Q: The target is a PIN domain-containing protein, with this sequence: MNYLLDTHTFLWFLEGNENLSDDARFAIENPNNISFISIASIWEIAIKLNLGKLRLDIKLEELKSEILKNGFEILPLDFEHVIGLSNLEAIHKDPFDRIIISQAICEKCIIISRDSNFNLYKNVNLLW

The starting binder is: SEEERRRLRAAMRVINSIVRRGQRRLEKERREGGGRSEEEIDEEVKRLIREAIREAFPDRREALEALLELAAMTDDPLVARLLREVREELA

Predicted starting complex, target first:
């Protein structure tokens, strides 16, 4: 199974946060699954760190190494992902959520997210 | 060899998850005055690590070797200590 974590799910996994559901944790931990982190999530994290709206125990520069050491894949932003936004239902307003949803549709990933509103998109599969 | 690296990375993902959840539990117990001691949480974390290692590496020799590799892979002193202690207990 190919999963795409939203930004909160990724951060909750890294910090061992109880907000992460057991089903999400088991899916991420299963070696037969591939878990992706969008470059858009890293971009969002960088912005929130700069604005003081997020704290991390590690430096942003170290985040790539942590992602790769834990066997996550970084999903780059492709032109097709951006095109997908033009057809995306106007349910979410946050541009980072919207591009992650488009990426999941384009790459046929299941989204791991606590946000049940992801179920409102026709071509999105959600795990929580 | 590629399969071994994949297994090690998957195991590291599980171990980091176990340790982070243990640290968060310890912080909560300290703040709320729960009944658990730091020692009890530490032993629970090591037990979970042993279970994860045995599942990923059922052969004892492989498990001991994997624990050494995993301890070398991490930059987190707590994770490295816990992995070394688990290895000593299995040796």

A: All structures and binding effects here are computed predictions, not experimental measurements.

Q: The first step is R20Q with R24E. Binder R20 grazes target L14, E15 and G16, and R24 rests on target N17. Is this a stronger or weaker predicted binder than the parent?

A: A weaker one, with no reliable placement. Putting an acid near target E15 may cause repulsion, though the substitutions cannot be separated.

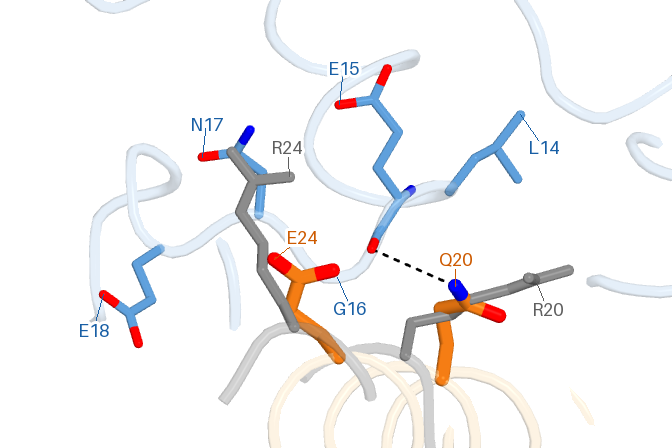
R20Q and R24E near target L14 to E18, with old side chains gray, new ones orange and target residues blue. These views use one predicted model apiece and draw its polar contacts as dashes; the text follows the consensus of the predictions, so the two can differ.

Q: Binder R13 lies against target F13, I28, N70 and F72 and hydrogen-bonds to the backbone of I28, N70 and G71. What does R13W do to predicted binding?

A: It weakens it, leaving the binding mode uncertain. Tryptophan probably cannot reproduce arginine's fan of hydrogen bonds to backbone carbonyls.

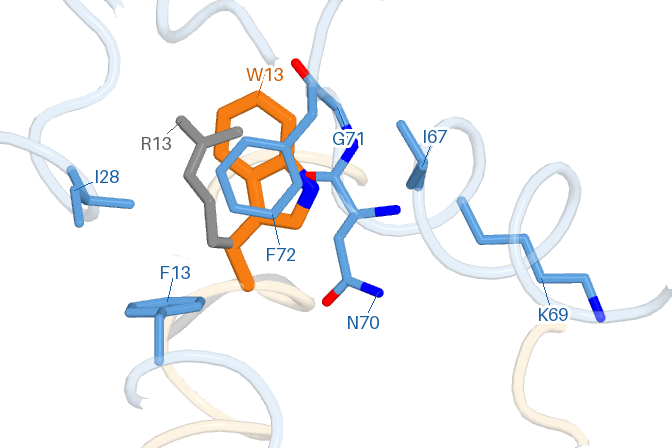
R13W, overlaid on the parent's pose, near target F13, I28 and N70 to F72.

Q: Binder R6 hydrogen-bonds to the backbone of target P31, and R9 touches target G71. Is the R6T, R9Q variant predicted to bind worse?

A: No, about equally, so the parent stays. T6 has no lasting contact, while Q9 still touches G71 and hydrogen-bonds to the target's L68 backbone. Neither arginine seems essential.

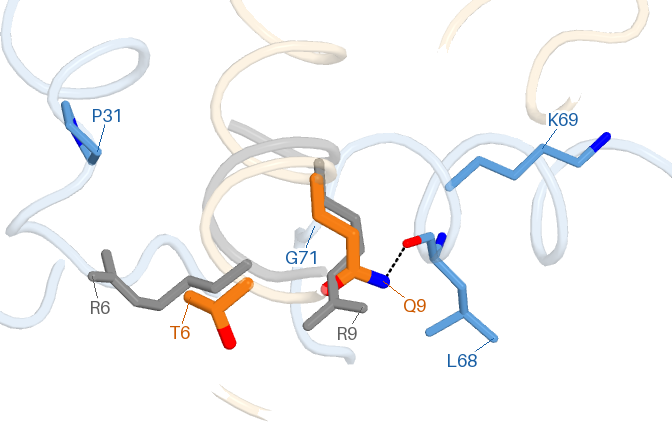
R6T and R9Q near target P31, L68 and G71.

Q: Next, R13L changes that backbone-bonding arginine, and R21M changes one that sits against target G16 and R25, a like charge, and forms a salt bridge with E29. Is the predicted effect enhancing, neutral or detrimental?

A: Detrimental, with no dependable pose. Hydrophobic side chains cannot supply those hydrogen bonds or the salt bridge, and either loss could matter.

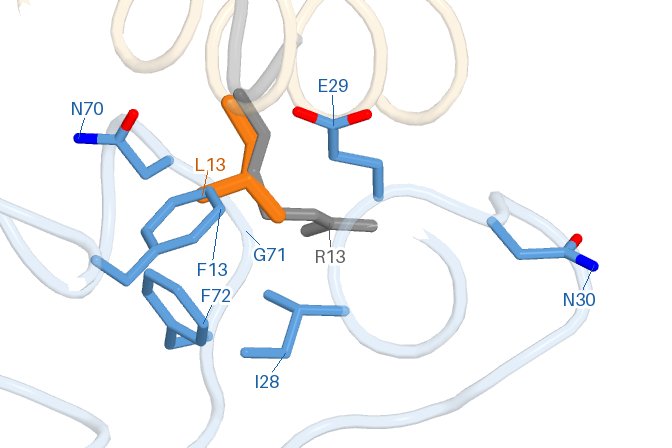
R13L, overlaid on the parent's pose, near target F13, I28 and F72.

Q: Might R24H, at the binder's contact with target N17, be expected to bind more poorly?

A: No, binding should be similar, and the parent is kept. H24 touches target G16 and N17, while binder R13 and R20 settle against target G71 and L14. Position 24 apparently does not need arginine.

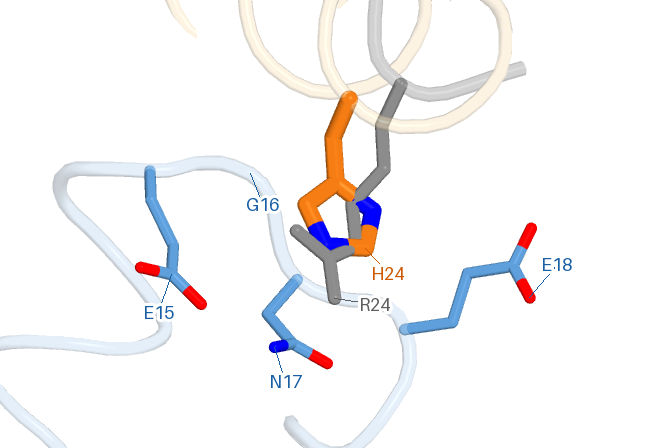
R24H near target E15 to E18.

Q: Binder R9 touches target G71, and R13 bonds to the backbone there. Are R9H and R13E likely to reinforce the interaction?

A: No, they likely undermine it, and no convincing complex emerges. Glutamate cannot donate hydrogen bonds to carbonyls, a plausible cause, though H9 may contribute.

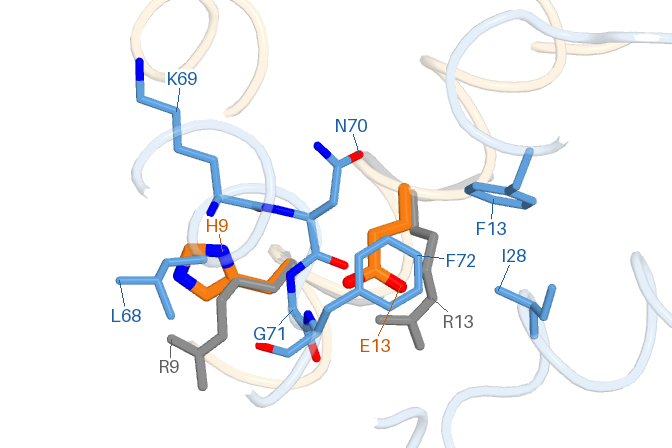
R9H and R13E, overlaid on the parent's pose, near target F13, I28 and G71.

Q: Binder R7 has no consistent target contact, and R20 only brushes target L14 to G16. Do R7F and R20A give a stronger or weaker predicted binder?

A: A stronger one, which becomes the parent. F7 packs against target P31, while A20 remains marginal. Aromatic rings pair well with proline, which may explain the gain, but F7 is not tested alone.

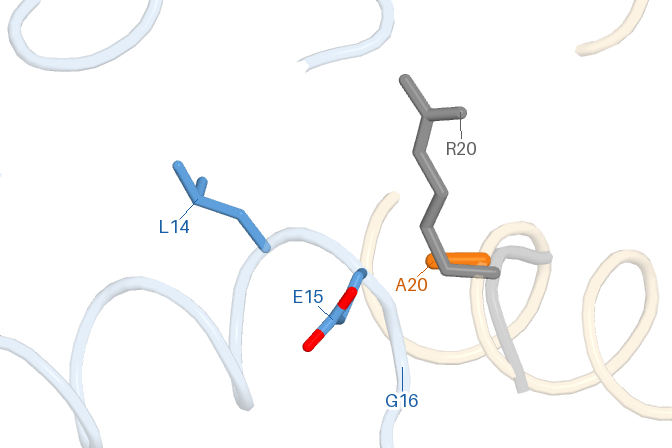
R20A near target L14, E15 and G16.

Q: Binder S17 touches target F13 and hydrogen-bonds to E29, R21's salt-bridge partner. What do S17D and R21E do to predicted binding?

A: They weaken it greatly, and the placement becomes unreliable. Both partners of target E29 turn acidic, probably replacing attraction with repulsion.

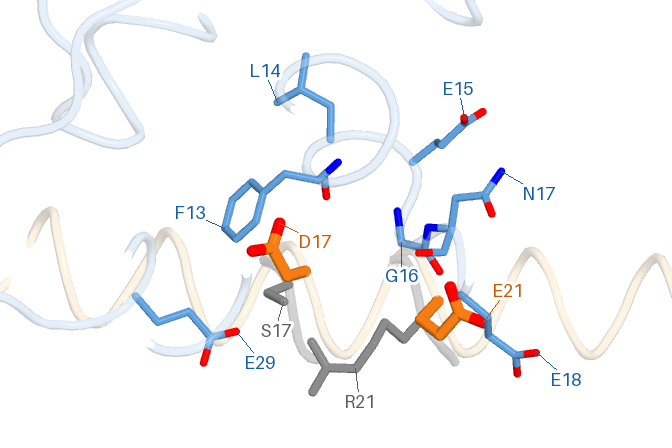
S17D and R21E, overlaid on the parent's pose, near target F13, G16 and E29.

Q: In this parent, binder R13 contacts target F13, N70 and F72 and keeps its backbone bonds. Is R13H predicted to bind worse?

A: Yes, much worse, with no settled pose. Histidine can donate hydrogen bonds but is probably too short to span those carbonyls.

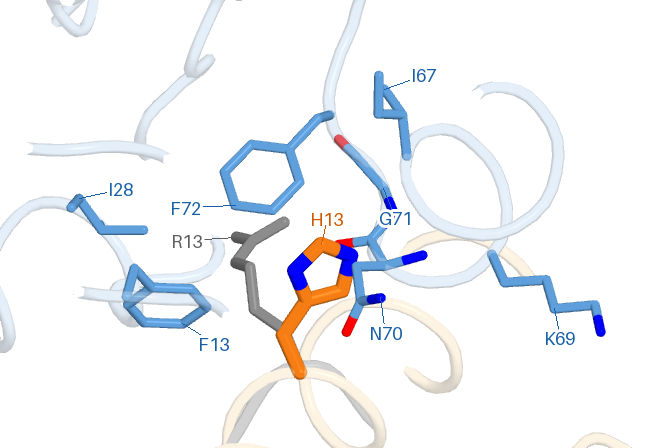
R13H, overlaid on the parent's pose, near target F13, I28 and N70 to F72.

Q: S17R and R21N change the binder's hydrogen bond and salt bridge to target E29. Is the predicted effect enhancing, neutral or detrimental?

A: Strongly detrimental, without a trustworthy pose. Arginine may be too bulky for serine's place beside target F13, and asparagine cannot form the salt bridge.

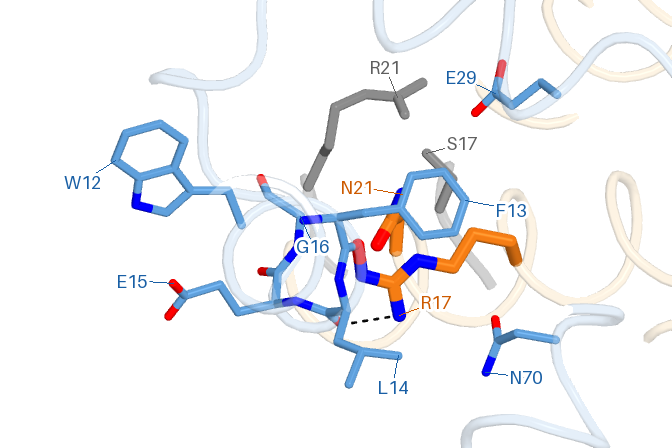
S17R and R21N near target F13, G16 and E29.

Q: Binder R24 now forms a salt bridge with target E15 and touches N17, while R13 holds the target backbone. Might R13T with R24A be expected to bind more poorly?

A: Yes, far poorer binding is expected, and the pose is unresolved. Threonine likely falls short of the carbonyls, while alanine's share is unknown.

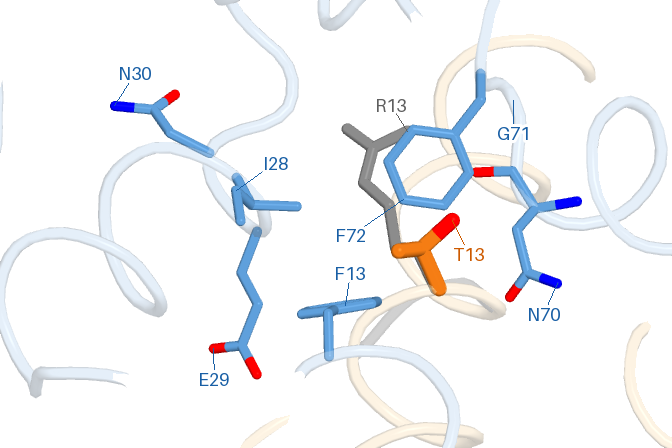
R13T, overlaid on the parent's pose, near target F13, I28 and F72.

Q: R13K and R21V alter the binder's backbone bonds and its bridge to target E29. Is the interaction likely to be reinforced?

A: No, likely badly undermined, with no clear docking arrangement. Lysine keeps the charge but lacks arginine's broad, flat hydrogen-bonding head. The missing salt bridge could also be responsible.

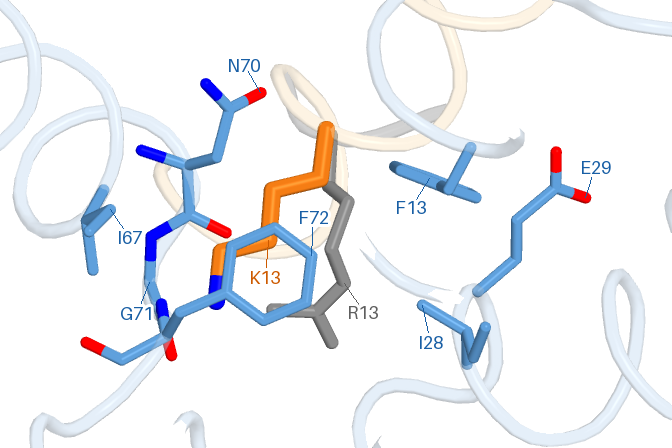
R13K, overlaid on the parent's pose, near target F13, I28 and N70 to F72.

Q: Binder V14 rests on target E29, and R24 contacts target E15 and N17. Do V14R and R24N give a stronger or weaker predicted binder?

A: A much stronger one, now the parent. R14 keeps the contact with E29 and adds a salt bridge. N24 hydrogen-bonds to the target's E15 and G16 backbone, and binder R13 gains backbone bonds to target N30 and N33. Better polar pairing at both sites probably helps, but neither substitution can take sole credit.

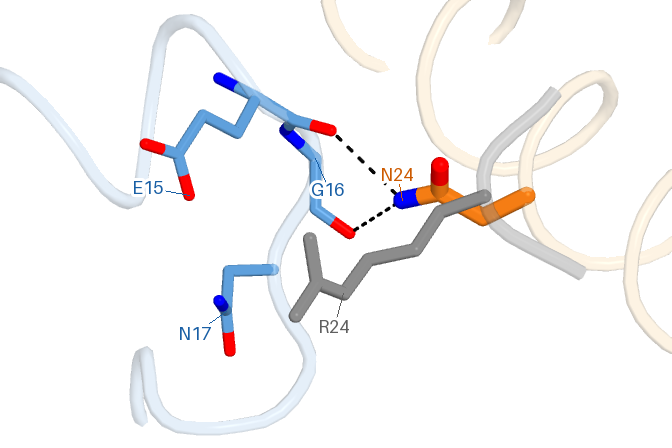
R24N near target E15, G16 and N17.

Q: Binder A20 hardly reaches target L14 to G16. What does restoring arginine, A20R, do to predicted binding?

A: It strengthens it, and this variant becomes the parent. R20 now lies along target E15 and forms a salt bridge with D57, while binder R6 pairs with target E73. The starting R20 had no such bridge, so its value seems to depend on the surrounding substitutions.

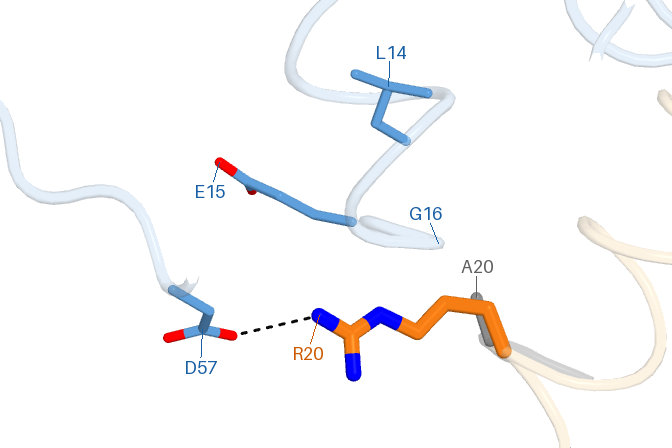
A20R near target E15 and D57.

Q: Binder R13 now bonds to the backbone of target I28, N30, N33, N70 and G71, and S17 sits against target F13 and E29. Is R13F with S17I predicted to bind worse?

A: Yes, far worse, with no credible placement. Neither new side chain can hydrogen-bond, and hydrophobic packing apparently cannot compensate.

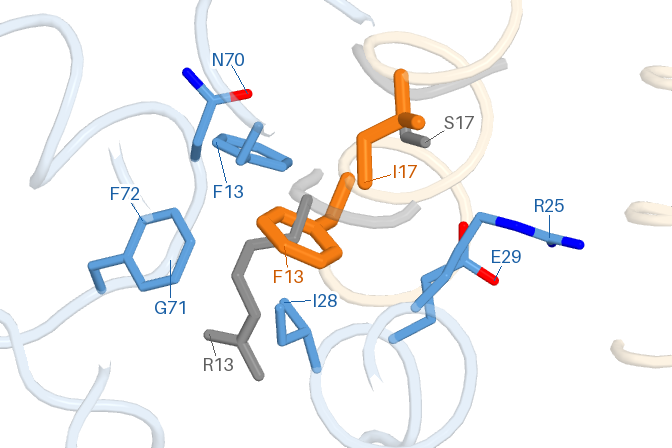
R13F and S17I near target F13, I28, E29 and F72.

Q: Binder S17 hydrogen-bonds to target E29, and R20 bridges to target D57. Is the predicted effect of S17R with R20E enhancing, neutral or detrimental?

A: Severely detrimental, and the pose is uncertain. E20 would face the target's acidic E15 and D57, and R17 may again crowd its site.

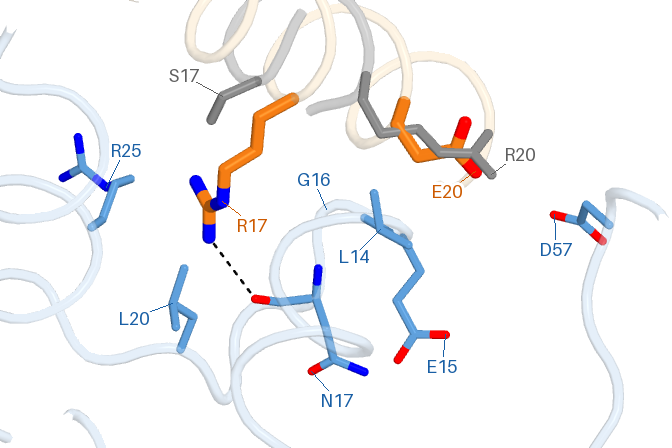
S17R and R20E near target E15, G16 and D57.

Q: Binder F7 lies on target P31, and R13 holds its backbone network. Might F7W with R13E be expected to bind more poorly?

A: Yes, much more poorly, with no reliable complex. Glutamate among the carbonyls is the likelier cause, so this says little about W7.

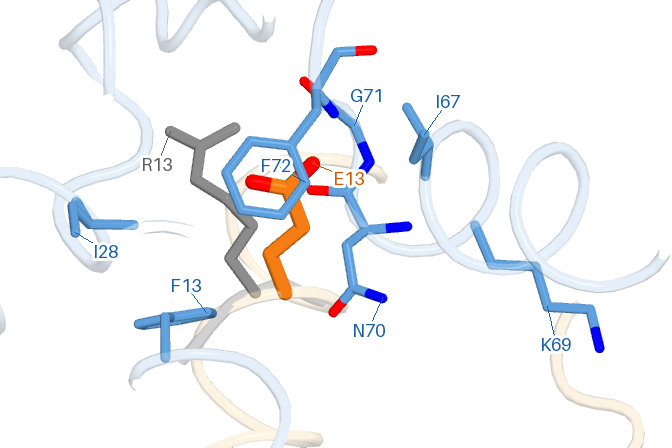
R13E, overlaid on the parent's pose, near target F13, I28 and N70 to F72.

Q: Which design is best overall?

A: The one from the A20R step, which differs from the start by R7F, V14R and R24N. It is predicted to bind far better, with a confidently modelled interface: SEEERRFLRAAMRRINSIVRRGQNRLEKERREGGGRSEEEIDEEVKRLIREAIREAFPDRREALEALLELAAMTDDPLVARLLREVREELA

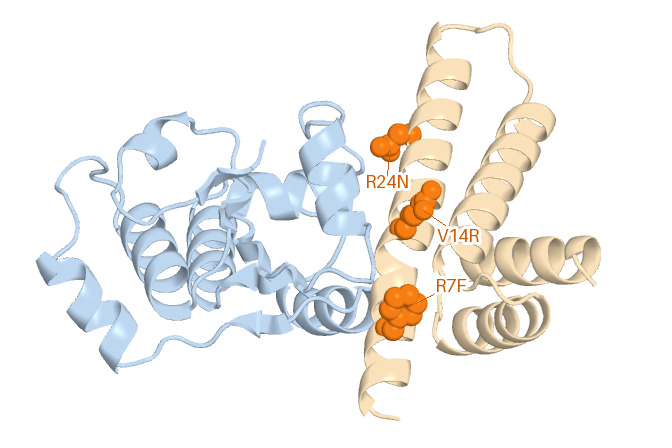
The final complex, target pale blue and binder pale orange, with side chains that differ from the start as orange spheres.

Q: What does this target want from a binder?

A: The predictions favor a helix centered on R13, which packs against target F13 and F72 while hydrogen-bonding to backbone carbonyls. Every variant replacing it fares worse, though only tryptophan and histidine are tried alone.

Around target E29, they favor arginines at binder positions 14 and 21 and a small hydrogen-bonding serine at 17. They also favor phenylalanine at 7 against target P31, arginine at 20 reaching target D57, and asparagine at 24 for the target's E15 and G16 backbone. Apart from the arginine at 20, these preferences rest on paired substitutions.

Binder N16 and D75 retain their contacts with target N70 and K69 but are untested, while positions 6 and 9 look more tolerant. The predictions disfavor replacing R13, adding bulk at 17, and placing acids opposite target E15, E29 or D57.